The target was a bacterial phosphoheptose isomerase, or possibly one domain of it. The binding site ran along a helix near the end of the chain and the loops on either side, extending to an earlier helix and the chain's first residue.

Target sequence: MKIYVDIDGTICHTVHDEGQWNYKECTPMMDRIAYINKLYDQGHTIVYWTARGSSTPDNKERIARLTEMTKNHLKEWGAKHHDLSVGEKPDYDLYIDDKSINCNSFFMAINKIDSEDKAGTPS

The starting design was an 82-residue minibinder that faced this site with its first and third helices.

Starting sequence: QTEQDYIKGGVLALADRWKHGRLDTRDEAQMRAIARAGIERFQAENPGSKLKVMDDPAEADRVISQTVRDAHIVIRIHRATQ

Folding the sequences together gives this model.
């Protein structure tokens, strides 16, 4: 499968201060990254697709800096991927699509499926 | 409480059935019934919520349909990791 994964609020907690995203202040969600890496290792195509830089689509220098910063984050976190898209994702409030899922619903459901049942706990 | 919280409640109910081998993903009526039960449970557990999705049949149907689509995505990806 070809899988597009968001970054901020999806695989990391990114600081949002005074209506501004601070991309330098992000903490990885390592359990989520590990699951996406499992998909990568099984031969699925992983593309990180971020709205970072999308507010300034004609500022090539800013997009280049944010691309390098984002590459460094993904490398530091060990987040395996085939491609990274920066500055091209629309900054939407809502995305309605037949091939999309909310990240919190997705990862909570995966964690429920992969969790071990406690002894004596029926399902 | 948001519409997405309701959908999450339904998806978790379907995920639980899937985990225990009690879900037939080709039976859309079963999937919708399990989703409905999970969403109804979430609404009952959140009586202070201003959003009452299950009180409007049209909204309930739409939320159930989105829940089933989301559950199909979860299951499709989970199968791919096995």
């Amino acid at each position: 499968m070809k899988i597009y994964v968001d970054i901020d609020g999806t695989i990391c907690h990114t600081v949002h201060d005074e209506g501004q995203w601070n991309y330098k202040e992000c903490t990885p969600m390592m359990d989520r990254i590990a699951y996406i890496n499992k998909l990568y290792d099984q031969g699925h195509t992983i593309v990180y697709w971020t709205a970072r830089g999308s507010s300034t689509p004609d500022n090539k220098e800013r997009i280049a800096r944010l691309t390098e910063m984002t590459k460094n984050h993904l490398k530091e976190w060990g987040a395996k991927h085939h491609d990274l898209s920066v500055g091209e994702k629309p900054d939407y409030d809502l995305y309605i699509d037949d091939k999309s899922i909310n990240c919190n619903s997705f990862f909570m459901a995966i964690n429920k499926i992969d969790s071990e049942d406690k002894a004596g706990t029926p399902s | 409480q948001t519409e997405q919280d309701y959908i999450k409640g339904g998806v978790l109910a379907l995920a639980d059935r899937w985990k225990h081998g009690r879900l037939d993903t080709r039976d859309e009526a079963q999937m919708r019934a399990i989703a409905r039960a999970g969403i109804e449970r979430f609404q009952a557990e959140n009586p202070g919520s201003k959003l009452k999705v299950m009180d409007d049949p049209a909204e309930a149907d739409r939320v159930i349909s989105q829940t089933v689509r989301d559950a199909h995505i979860v299951i499709r990806i989970h199968r791919a990791t096995q």

All structures and binding outcomes here came from computation, not from laboratory measurement. Each round made one change to the best binder so far, called the reference, and was judged against it.

## Round 1: D70→L

Replacing D70 in the binder's third helix with leucine lowered predicted affinity. The aspartate had rested against the target's I101, seemingly a good partner for leucine. The variant could not be placed reliably, so the contacts left this result unexplained.

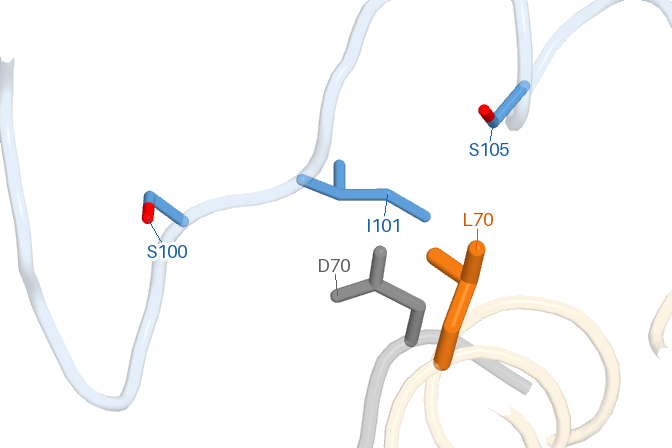
D70→L with the old side chain in gray, the new one in orange, and target residues S100, I101 and S105 in blue. The close-ups each come from a single predicted structure, whose polar contacts are dashed; the text follows the consensus of the predictions, so the two can differ.

## Round 2: K19→S

With K19→S in the first helix, the modelled interaction got weaker. The lysine had hydrogen-bonded to the target's K112 backbone and to S115, touched I113, and formed a salt bridge with D117. Serine, short and uncharged, probably could not maintain that network, though its placement was uncertain.

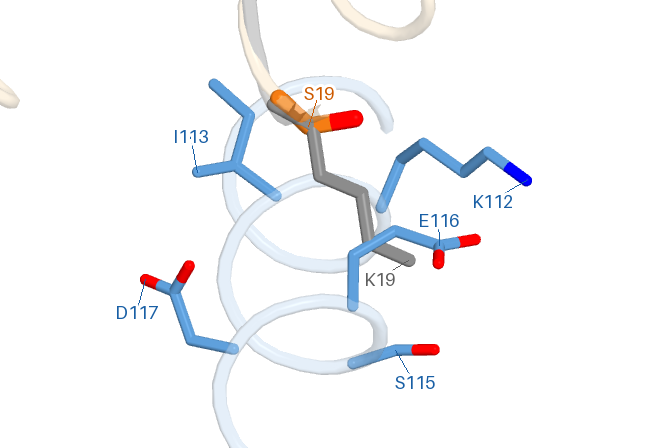
K19→S beside target residues K112, I113, S115 and D117.

## Round 3: V74→F

The third-helix change V74→F was expected to hurt badly. Valine had nestled against the target's F106 and A109. No trustworthy arrangement emerged for the variant, but since both side chains are hydrophobic, the ring's bulk was the likely problem.

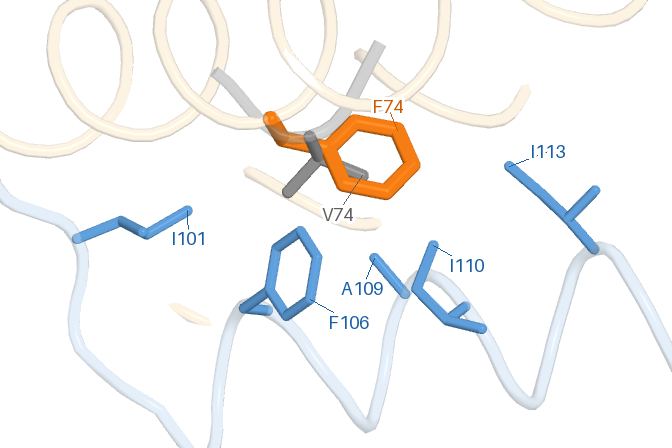
V74→F among target residues I101, F106, A109, I110 and I113.

## Round 4: D16→R

Predicted affinity was far lower after D16→R in the first helix. Aspartate had made a salt bridge with the target's K112. The new geometry was unresolved, but arginine presumably turned that attraction into repulsion between positive charges.

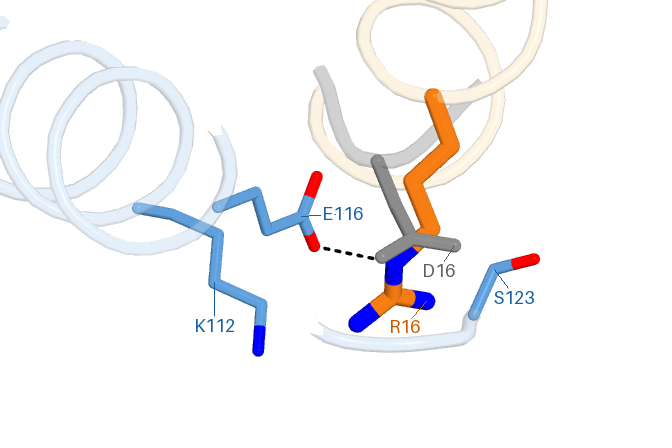
D16→R near target residues K112, E116 and S123.

## Round 5: K8→G

Removing a first-helix side chain through K8→G left the modelled interaction about as strong as before. Lysine had lain against the target's S105 and M108. Glycine only grazed S105, and the binder's L12 lost contact with target A109. The lysine apparently contributed little overall, but without a gain the change was not kept.

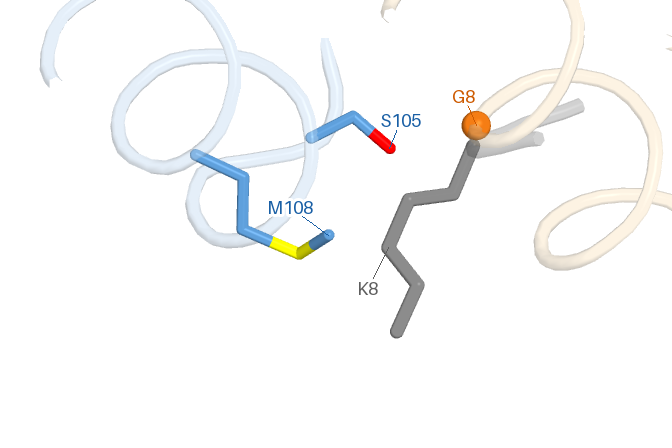
K8→G with target residues S105 and M108.

## Round 6: I73→M

In the third helix, I73→M had a roughly neutral predicted effect. Isoleucine had touched the target's I101, while the longer methionine also reached K99 and S100. Covering more of this loop brought no evident benefit, and the starting design remained the reference.

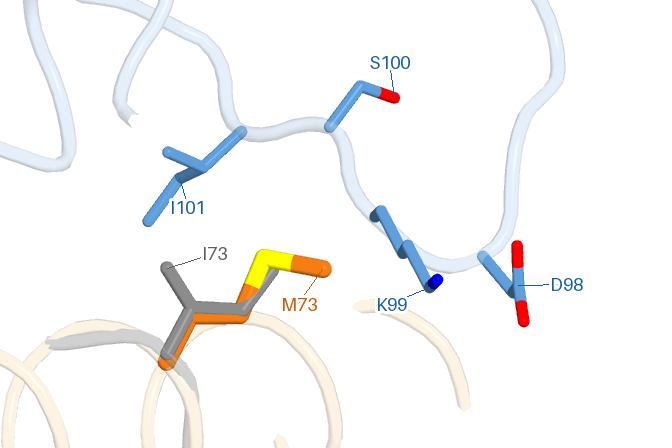
I73→M alongside target residues D98, K99, S100 and I101.

## Round 7: T81→A

The modelled interface improved with T81→A, at the end of the third helix, and this variant became the reference. Threonine had touched the target's Y35, K38 and L39, hydrogen-bonding to Y35 and, through its backbone, to Q42. Alanine simply sat against Y35 and L39.

Losing contacts did not explain the gain. Perhaps a small nonpolar group fitted more comfortably, or alanine's preference for helices steadied the binder's tip.

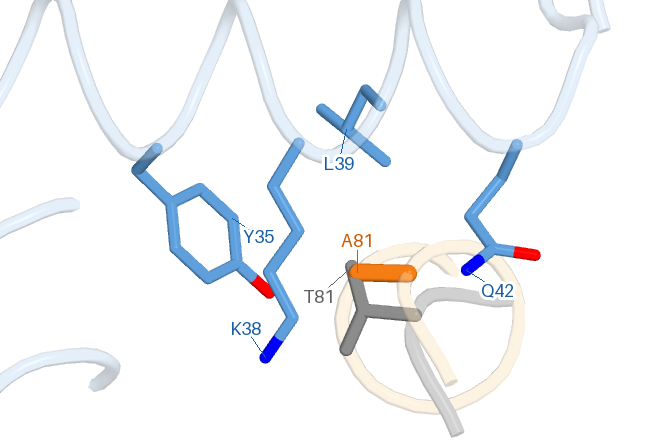
T81→A facing target residues Y35, K38, L39 and Q42.

## Round 8: K19→S

Repeated on the new reference, K19→S again reduced predicted affinity. Serine touched the target's I113 and E116 but lacked lysine's hydrogen bonds and its salt bridge to D117.

Nearby, the binder's H20 switched its hydrogen bond from target D117 to E116, binder L12 lost target K112, and binder D16 ended up close to the similarly charged E116. This suggested that lysine helped hold the target's loop in a favorable arrangement.

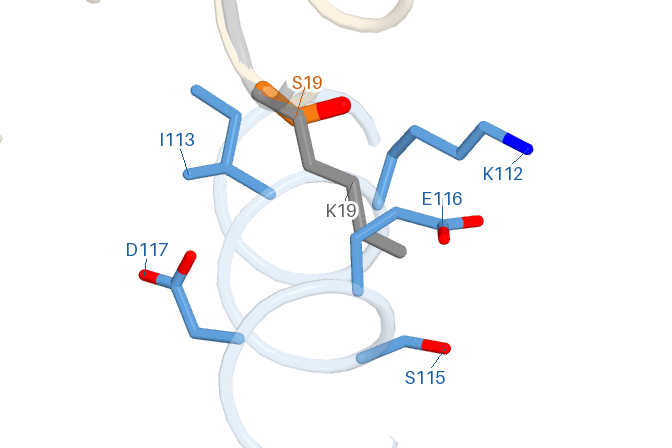
K19→S with target residues K112, I113, S115, E116 and D117.

## Round 9: A80→Y

The predicted effect of A80→Y, late in the third helix, was negative. Alanine had touched the target's H44 and made a backbone hydrogen bond to it. Tyrosine contacted both H44 and M1, but the hydrogen bond disappeared and the binder's A81 lost target L39. The large ring may have nudged the helix end out of place.

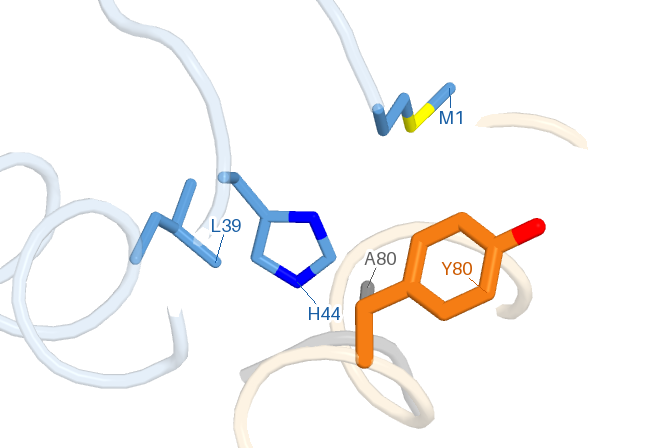
A80→Y near target residues M1, L39 and H44.

## Round 10: K19→E

Reversing a first-helix charge with K19→E made the modelled interaction much weaker. Although the variant had no dependable placement, glutamate could not replace lysine's salt bridge to target D117 or donate its hydrogen bonds. Repulsion from this acidic stretch would explain why the setback was larger than with serine.

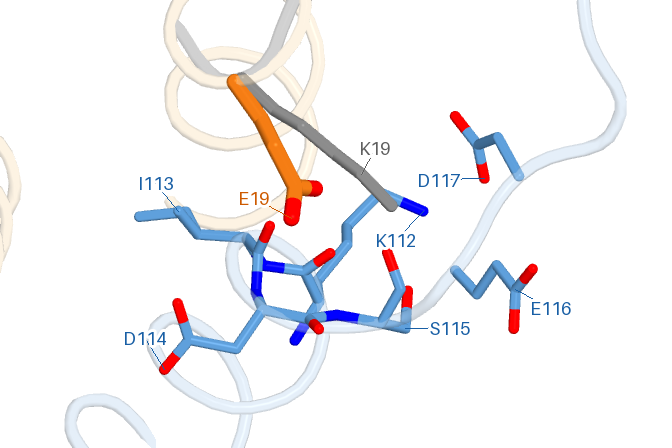
K19→E laid onto the earlier design's pose, with target residues K112 through D117.

## Round 11: A15→R

The modelled interface deteriorated sharply when A15→R was made in the first helix. Alanine's methyl group had tucked against the target's A109 and I113. That close, nonpolar spot probably could not accommodate a long, charged side chain, though there was no reliable structure to confirm it.

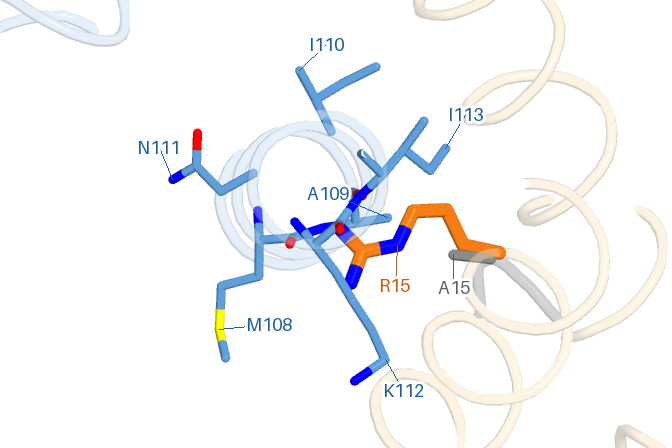
A15→R overlaid on the earlier design's pose, beside target residues M108 through I113.

## Round 12: V11→L

Predicted affinity was higher with V11→L in the first helix, and the change was carried forward. Valine had only brushed the target's A109, whereas leucine settled against both S105 and A109. Its extra reach plausibly filled a gap between the helices. Elsewhere, binder K8 gained contact with target N104 and binder A15 with target K112, while binder L12 lost A109.

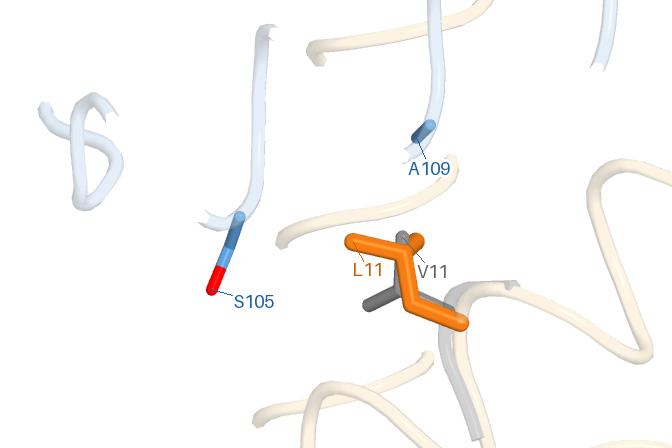
V11→L opposite target residues S105 and A109.

## Round 13: K8→N

One helical turn away, K8→N strengthened the modelled interaction and joined the reference. Lysine had leaned on the target's N104, S105 and M108. Asparagine kept the M108 contact and hydrogen-bonded to S105, while the binder's L11 now reached M108 too. Since glycine had made little difference on an earlier reference, the gain probably came from these new interactions rather than from removing lysine.

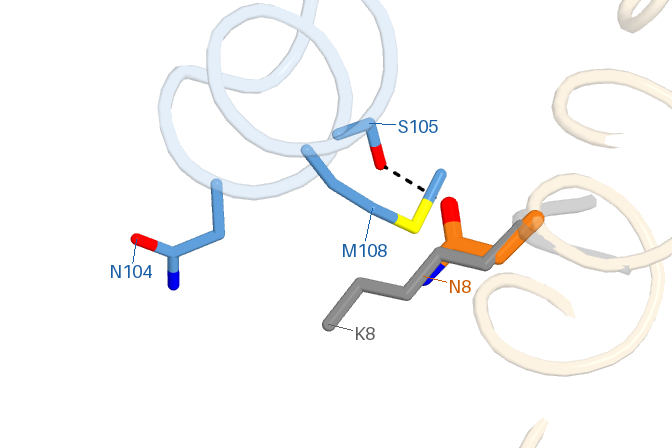
K8→N beside target residues N104, S105 and M108.

## Round 14: R69→G

R69→G, in the third helix, had a strongly negative predicted effect. Arginine had hydrogen-bonded to the backbone of the target's D97, D98 and S100. Glycine has no side chain to do this and can also loosen a helix. Either could have mattered, as the variant's position remained uncertain.

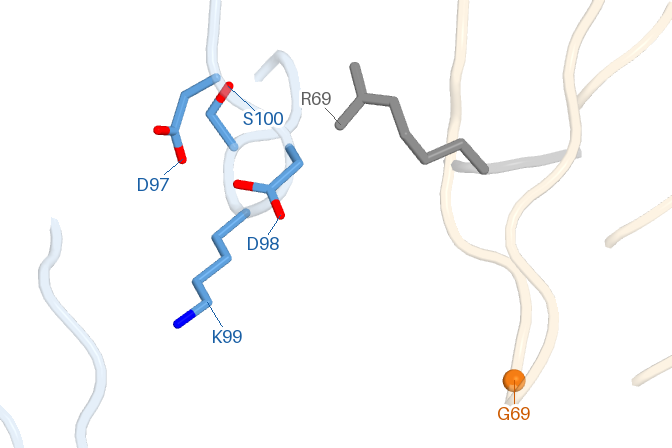
R69→G superimposed on the earlier design's pose, with target residues D97 through S100.

## Round 15: A81→E

Back at the third helix's tip, A81→E sent predicted affinity far lower. In the reference, alanine lay against the target's Y35, K38 and L39. Glutamate gained a salt bridge with K38, a hydrogen bond to Y35 and a backbone hydrogen bond to Q42.

However, it lost L39 and approached the target's negatively charged D114, while binder A80 lost its hold on target H44. Those costs apparently outweighed the new bonds. As with threonine, extra polar contacts here did not mean stronger predicted binding.

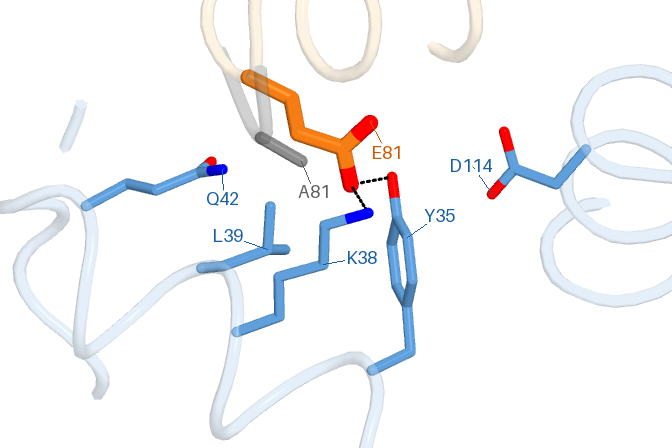
A81→E among target residues Y35, K38, L39, Q42 and D114.

## Round 16: D16→E

Lengthening a first-helix side chain with D16→E left predicted affinity essentially unchanged, and the reference stood. Glutamate preserved both the packing and the salt bridge with the target's K112. Set beside the arginine result, this suggested that charge mattered more than length.

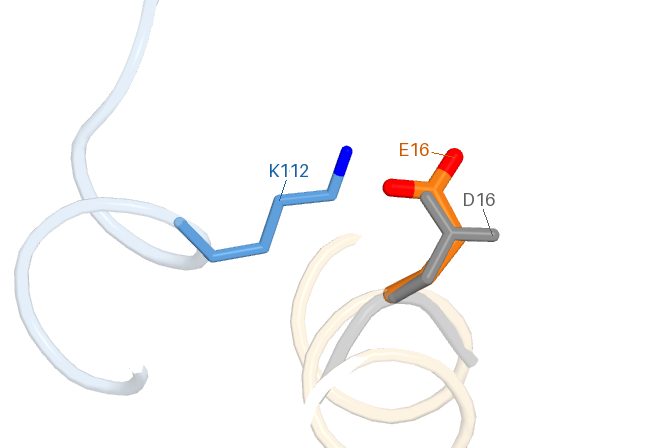
D16→E next to target residue K112.

## The final design

The best design overall combined T81→A, V11→L and K8→N. Its interface was modelled with confidence, and its predicted affinity was far higher than that of the start.

Final sequence: QTEQDYINGGLLALADRWKHGRLDTRDEAQMRAIARAGIERFQAENPGSKLKVMDDPAEADRVISQTVRDAHIVIRIHRAAQ

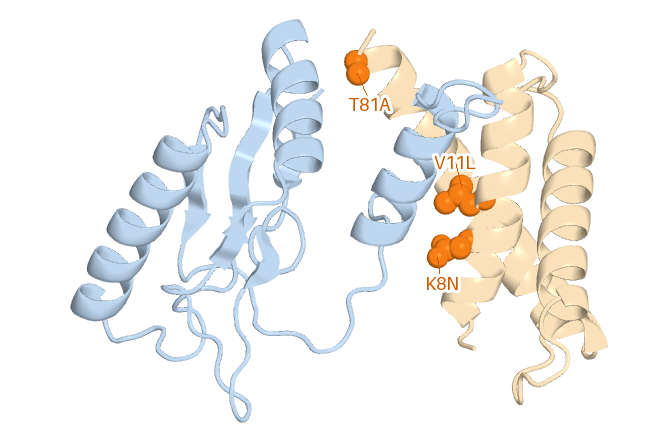
The whole final complex, with the target in pale blue, the binder in pale orange, and side chains that differ from the start as orange spheres.

## What this target wants from a binder

Along the binder's first helix, the predictions favored a short hydrogen-bonding residue at position 8 for target S105, leucine at 11 to reach M108 and A109, and a small alanine at 15 against I113. They also favored complementary charges: either acid at 16 for target K112, and lysine at 19 for the loop containing S115 and D117.

On the third helix, they favored arginine at 69 to bond with the target's loop backbone, aspartate over leucine at 70, and a compact hydrophobic residue at 74 against target F106 and A109. Position 73 accepted isoleucine or methionine. Alanine did best at 80 and 81, facing the target's H44, Y35 and L39.

The changes expected to hurt were added bulk at binder positions 15, 74 and 80, reversed charge at 16 or 19, loss of the long basic side chain at 19 or 69, and a polar or acidic residue at 81.